# Mutating a minibinder against a Sel1 repeat protein

The target is a Sel1 repeat-containing protein from *Pseudacidovorax intermedius*.

Target sequence: MSTEQILEKLIDSYSAVGADEQYLIAGLVDALGSESKAKELYKIAAENGSAPAAARLGMKYDGRSSFQTGDLKQAAHWYRMAAEAGNSIAQEGLCYLYYTRMTGSTPSGATKDDGVWCLKSAEHGDYLANRWLGQMYLRGVGFDANKTEAIASFRKAALRGDGPSFVMMKALGGV

Starting binder: MTEEERVEERRRLINEALKLFKEKYEEEFGKYPRHDSSGVLVPKLFEELVKDFERSYEFLNKLLA

The predicted pose of the binder on its target:
Amino acid sequence: MSTEQILEKLIDSYSAVGADEQYLIAGLVDALGSESKAKELYKIAAENGSAPAAARLGMKYDGRSSFQTGDLKQAAHWYRMAAEAGNSIAQEGLCYLYYTRMTGSTPSGATKDDGVWCLKSAEHGDYLANRWLGQMYLRGVGFDANKTEAIASFRKAALRGDGPSFVMMKALGGV
Amino acid sequence: MTEEERVEERRRLINEALKLFKEKYEEEFGKYPRHDSSGVLVPKLFEELVKDFERSYEFLNKLLA
Repeated sequence: MSTEQILEKLIDSYSAVGADEQYLIAGLVDALGSESKAKELYKIAAENGSAPAAARLGMKYDGRSSFQTGDLKQAAHWYRMAAEAGNSIAQEGLCYLYYTRMTGSTPSGATKDDGVWCLKSAEHGDYLANRWLGQMYLRGVGFDANKTEAIASFRKAALRGDGPSFVMMKALGGV
Repeated sequence: MTEEERVEERRRLINEALKLFKEKYEEEFGKYPRHDSSGVLVPKLFEELVKDFERSYEFLNKLLA
């Protein structure tokens, strides 16, 4: 049996299984060389209640993970579905989209209220969220300017090995 | 083809598919911060990888049986 025959069996079984298995099938189809088909399957699994499938779609659309340009409105849509279900990858993803909205000119699909996802992701120890929070506190963008909170956020990211946050923490007089 | 040869071919195909799954997972999640400077996956991504790997192994065994 070849990998192409495995692909055929996976696709043939898809409609007969629940959302959890649909998520697994989509991931295997993706790995076996059919990303466009995998996106279709992830969408169905997400619509059937798979938070992990929604998180994977957010990752595919946010412009950070693939050879393709991002679609940040789609990224925000799928990330929000998964983040509201408690998926930590999606909460970080929404924080990324929020950061790009508040600090840049790039449309992100995040709303002005999505800063809460940065706080949630930072609480889970995500050093990117802590770096982004540090920048936002320092500049007073998305959050009221606060040098003490900026240093604290950069320190948390630096403790996780984030070099840029270590540099910022030191520059601001932190330890 | 004997039963033993059939079982061994199934194991080989499952291991090959899961190797590609691991590689695709690392490619997509490699854009996220690592837990430390050694290149080890962040803990939350590692937990998701292990969970999905185990479930996919079980699913493929049933599918190809």

All structures and binding outcomes here are computed predictions, not measurements.

## Mutant 1

Between the starting design, our incumbent, and the Ser37Leu, Lys44Arg, Leu45Val mutant, the incumbent is the better predicted binder. The binder docks differently: on its second helix, residue 44 trades a marginal touch on target Ser88 for a salt bridge to Asp126, and residue 45 moves from target Ile89 to Met59. Loop residue 37 makes no lasting contact either way. No single mutation can be blamed.

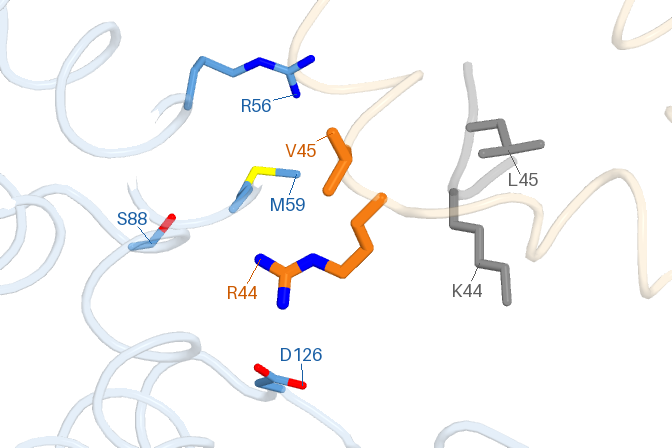
Lys44Arg and Leu45Val near target Arg56, Met59, Ser88 and Asp126, with the old binder overlaid on the new pose (old side chains gray, new orange, target blue). Throughout, dashed lines are the polar contacts of just the one model drawn; the description keeps to bonds found in a majority of the models.

## Mutant 2

Predicted binding is severely impaired by Glu28Arg, Lys31Gln and Phe59Ile, and the binder cannot be placed reliably. In the incumbent, first-helix Glu28 pairs with target Arg56 and Lys60, Lys31 rests on target Ser65, and second-helix Phe59 lies against target Leu10, Glu21 and Ile25. Charge reversal at 28 could create repulsion, though the mutations cannot be separated.

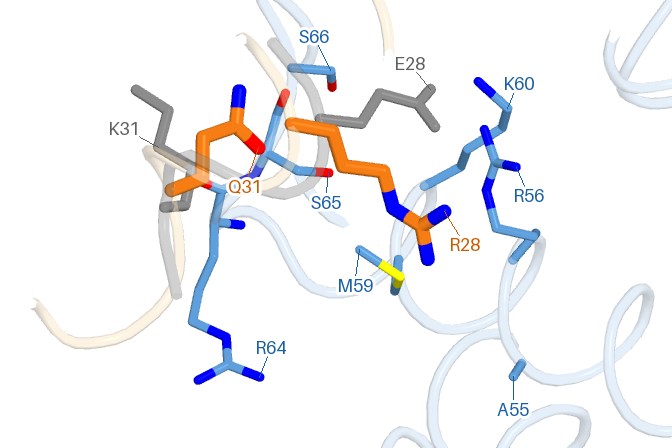
Glu28Arg and Lys31Gln, overlaid on the earlier pose near target Arg56, Lys60 and Ser65.

## Mutant 3

Together, Glu16Phe, Glu27Phe and Lys44Met appear highly detrimental to modelled binding. Again no dependable pose emerges. The original side chains do little: first-helix Glu16 meets target Thr3, Glu27 has no regular partner, and Lys44 grazes target Ser88. Swapping exposed charges for hydrophobic groups may be costly, but the contacts do not explain the drop.

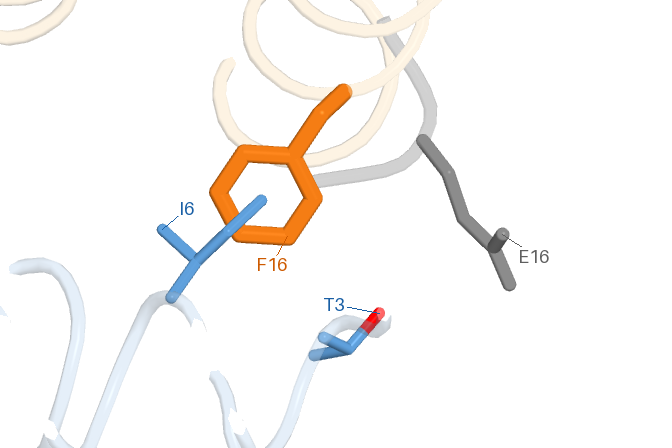
Glu16Phe beside target Thr3 and Ile6.

## Mutant 4

With Phe21Leu, predicted affinity rises. This first-helix residue keeps target Leu28 and Ala31 but gives up Gly27, while binder Ser56 loses target Leu28. Since the gain comes despite these losses, leucine perhaps fits the helical surface more comfortably than a rigid ring. This mutant becomes the incumbent.

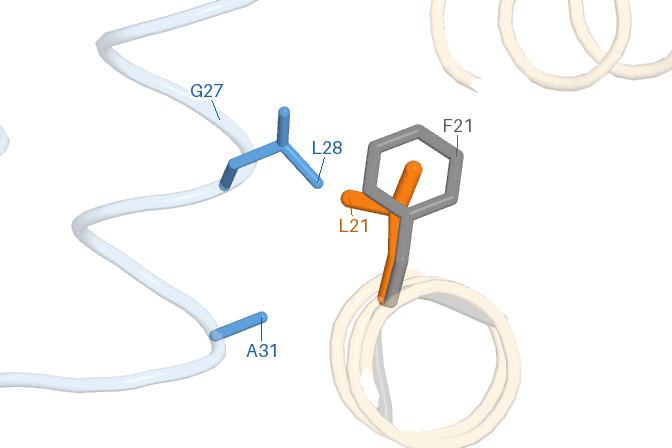
Phe21Leu beside target Gly27, Leu28 and Ala31.

## Mutant 5

Leu21Val hurts binding in the prediction. Valine still reaches target Ala31 but not Leu28, and the pose shifts. Binder Lys24 loses its salt bridge to target Asp30, and binder Glu9 its hydrogen bond to the target's Met1 backbone. A short, beta-branched side chain seems to seat this helix poorly.

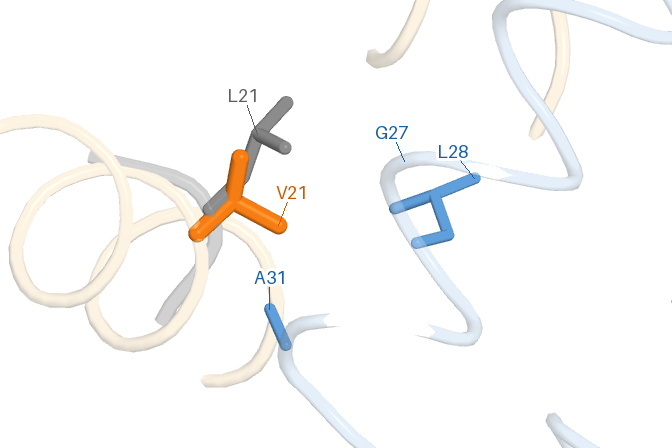
Leu21Val beside target Gly27, Leu28 and Ala31.

## Mutant 6

Of the incumbent and the Phe29Ala, Lys31Asn, Phe59Arg mutant, the incumbent is expected to bind better. On the first helix, residue 29 lets go of target Met59 and Ile89, and residue 31 loses its packing and hydrogen bond with target Ser65. In the changed pose, binder Arg59 pairs with target Asp20, apparently too little to offset the combined losses.

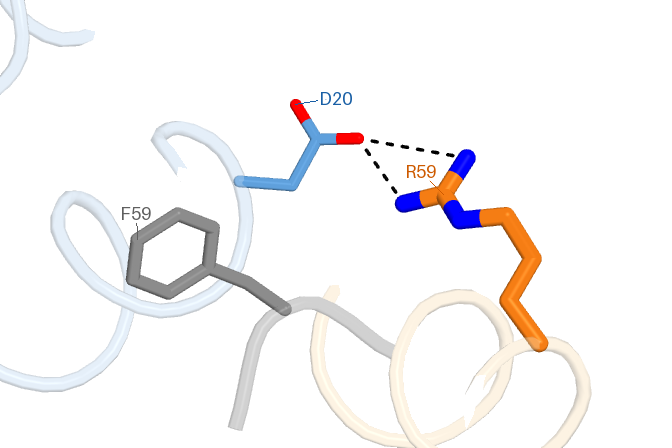
Phe59Arg near target Asp20, with the old binder overlaid on the new pose.

## Mutant 7

The Ser37Asn mutant is impaired in predicted binding. In the incumbent, this loop serine now sits against target Gly161 and hydrogen-bonds to its backbone. Asparagine only brushes target Arg160 and Gly161, and binder Lys44 leaves target Ser88. The small hydroxyl probably suits so close an approach better than an amide.

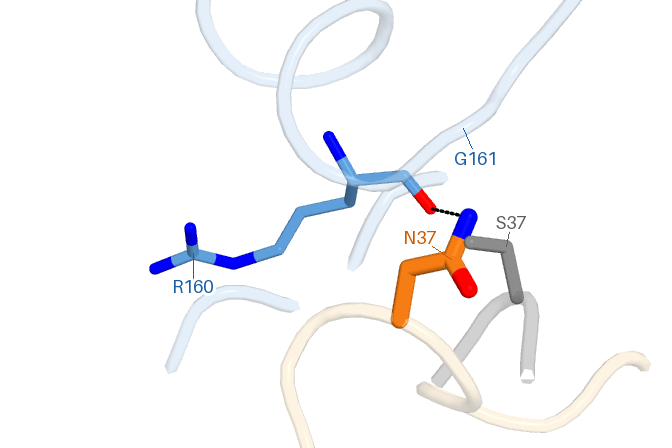
Ser37Asn near target Arg160 and Gly161, with the old binder overlaid on the new pose.

## Mutant 8

Phe59Met appears very damaging to computed binding. The binder adopts another pose, with methionine against target Asp20 instead of Leu10, Glu21 and Ile25. Hydrophobicity alone seems insufficient: this patch probably needs the broad, rigid ring, consistent with the poorer mutants carrying isoleucine or arginine here.

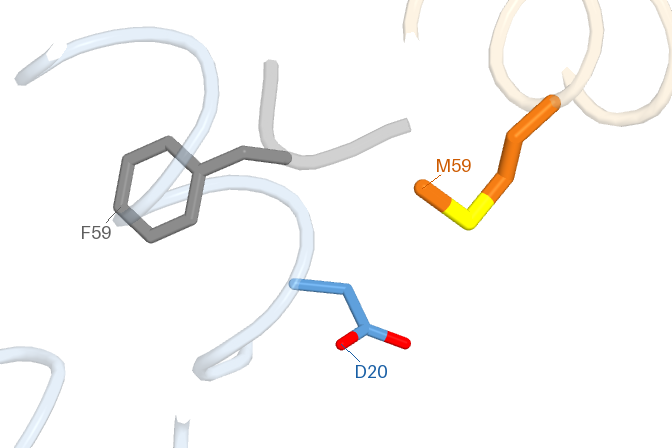
Phe59Met near target Asp20, with the old binder overlaid on the new pose.

## Mutant 9

For Arg55Gln, predicted affinity falls steeply. The second-helix arginine lies against target Leu24, whereas glutamine finds no stable partner and the binder docks differently. Arginine's length or its charge may matter here, close to the target's acidic Asp20.

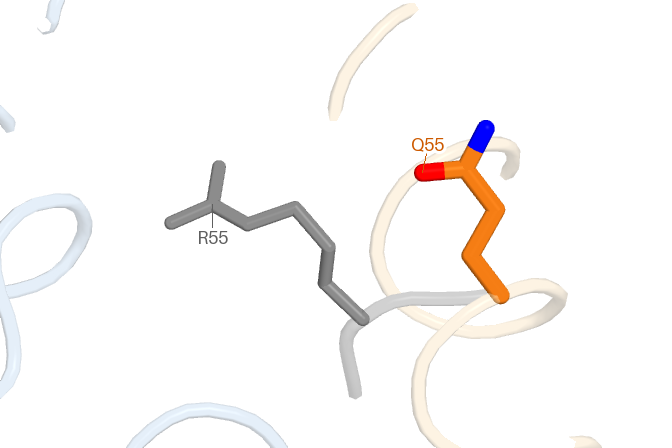
Arg55Gln, with the old binder overlaid on the new pose and no target residue close enough to draw.

## Mutant 10

Tyr32Trp hurts modelled binding badly. The loop tyrosine nestles against target Met59 and Arg64, but tryptophan holds no contact and the pose changes. The larger indole may simply not fit.

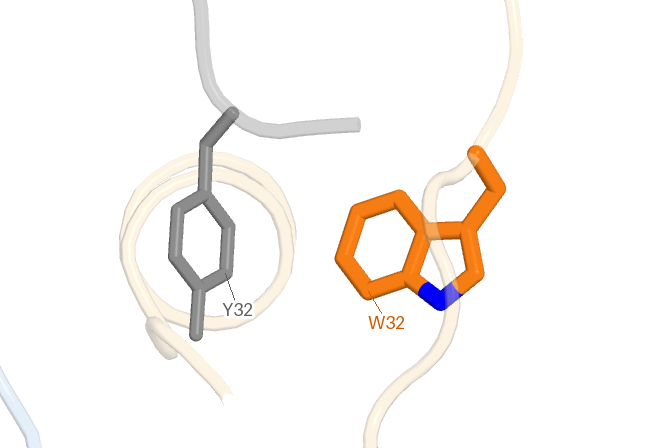
Tyr32Trp, with the old binder overlaid on the new pose and no target residue close enough to draw.

## Mutant 11

Between the incumbent and the Ala17Val, Leu41Tyr, Lys44Arg mutant, the better predicted binder is the mutant. Arg44 keeps lysine's packing on target Ser88 and adds a hydrogen bond to it. First-helix Val17 skims target Ile6 and Leu28 as well as Leu32, which alanine already grazed, while binder Leu21 loses target Leu28. Loop residue 41 stays without a consistent partner.

The hydrogen bond is a plausible contributor, but Lys44Arg was also in mutant 1 and is never tested alone. All three mutations pass into the new incumbent.

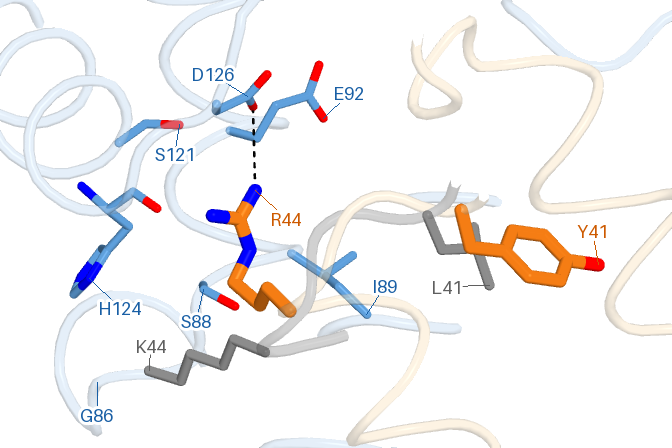
Lys44Arg and Leu41Tyr, with target residues including Ser88, Ile89, Glu92 and Asp126.

## Mutant 12

Arg55Asn leaves predicted binding greatly impaired. Asparagine still contacts target Leu24, and binder Leu21 regains target Leu28, but binder Tyr25 loses its hydrogen bond to target Arg56. Touching Leu24 is evidently not enough. Both amides tried here are shorter than arginine and uncharged, and either difference could be responsible.

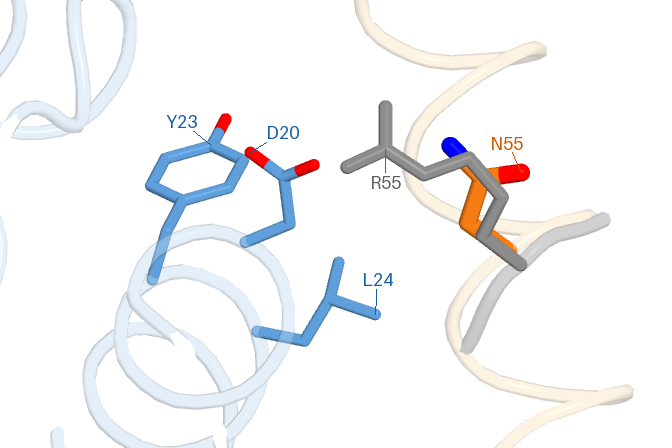
Arg55Asn beside target Asp20, Tyr23 and Leu24.

## Mutant 13

Leu45Val, now alone, appears inconsequential for predicted binding. Valine settles onto target Ile89, which leucine only grazes. Binder Tyr41 reaches target Arg160, and binder Tyr32 swaps packing on target Arg64 for a hydrogen bond to Glu92. These changes seem to balance out, and the incumbent stays.

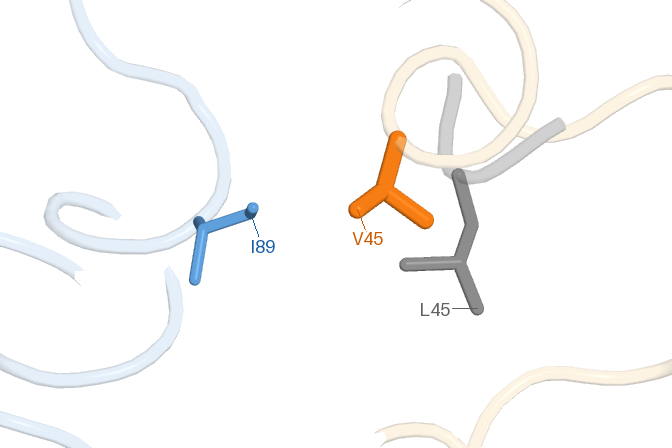
Leu45Val beside target Ile89.

## Mutant 14

With Leu20Lys, expected affinity stays about level, so leucine is retained. On the first helix, lysine preserves the contact with target Ala31 and adds Leu32. Its aliphatic stem can presumably stand in for leucine while the charge faces solvent.

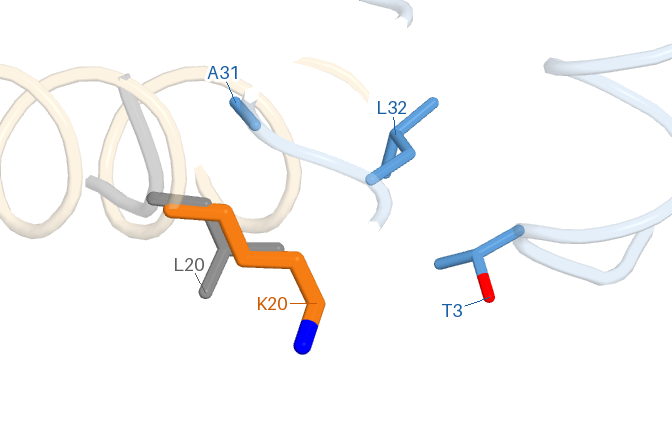
Leu20Lys beside target Thr3, Ala31 and Leu32.

## Mutant 15

Tyr32Asp neither helps nor hurts modelled binding appreciably. Aspartate gives up target Met59 but keeps Arg64, now with a salt bridge. As the pose shifts, binder Arg34, Arg44 and Glu48 gain target Tyr96, Glu92 and Ile89 respectively, while binder Pro33 loses target Leu128. Charge pairing may compensate for the missing ring, but the mutation is not kept.

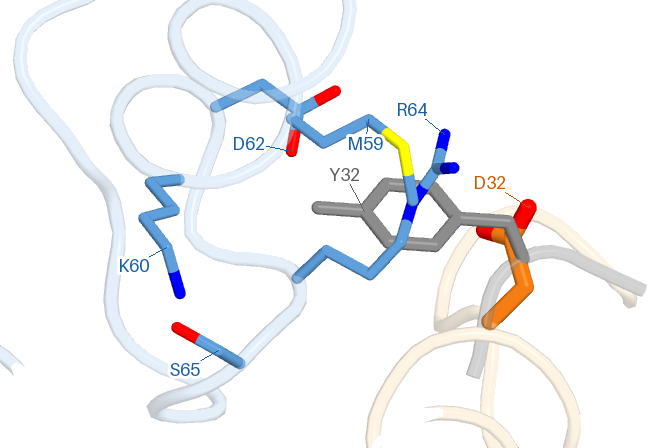
Tyr32Asp beside target Met59, Lys60, Asp62, Arg64 and Ser65.

## Mutant 16

Of the incumbent and the Glu9Arg mutant, neither is clearly the better predicted binder. Both side chains merely brush target Met1 from the first helix, which probably explains why reversing the charge matters so little. The incumbent stands.

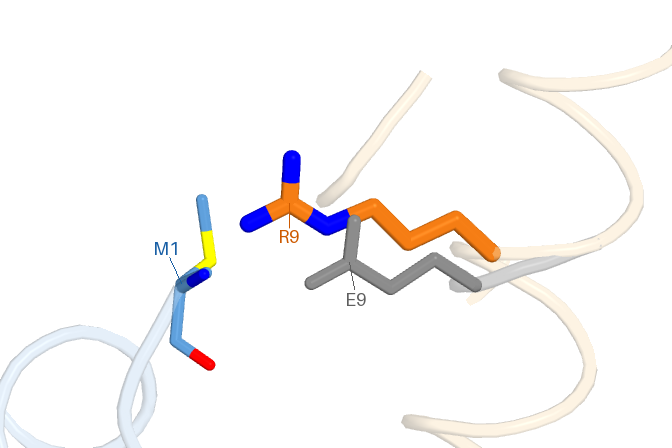
Glu9Arg beside target Met1.

## What the target favors

The best design is mutant 11, carrying Ala17Val, Phe21Leu, Leu41Tyr and Lys44Arg. It has a confidently modelled interface and is predicted to bind far better than the start.

Final binder: MTEEERVEERRRLINEVLKLLKEKYEEEFGKYPRHDSSGVYVPRLFEELVKDFERSYEFLNKLLA

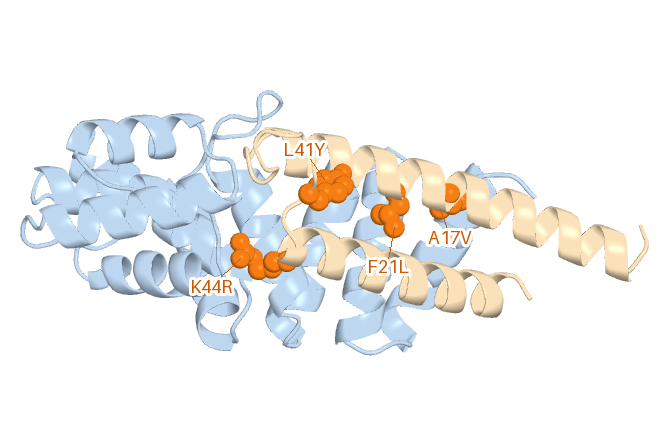
The final complex, target pale blue and binder pale orange, with side chains that differ from the start as orange spheres.

The predictions favor a hydrophobic face against the target's N-terminal helices: binder Phe59 on Leu10 and Ile25, flanked by binder leucines 13, 60, 63 and 64, with leucine preferred to phenylalanine or valine at binder position 21. Alongside, binder Arg55 covers target Leu24, and binder Asp52 hydrogen-bonds to target Tyr23.

Further along, the modelled interface relies on complementary polar groups: binder Lys24 with target Asp30, binder Tyr25 and Glu28 with target Arg56, and binder Arg44 with target Ser88. Binder Phe29 covers target Met59 and Ile89. These roles are inferred from contacts, without individual tests.

On the binder, the predictions disfavor replacing Phe59, putting an amide at 55 or asparagine at 37, and enlarging 32 to tryptophan. They tolerate Arg9, Lys20, Asp32 and Val45 individually, without clear gain.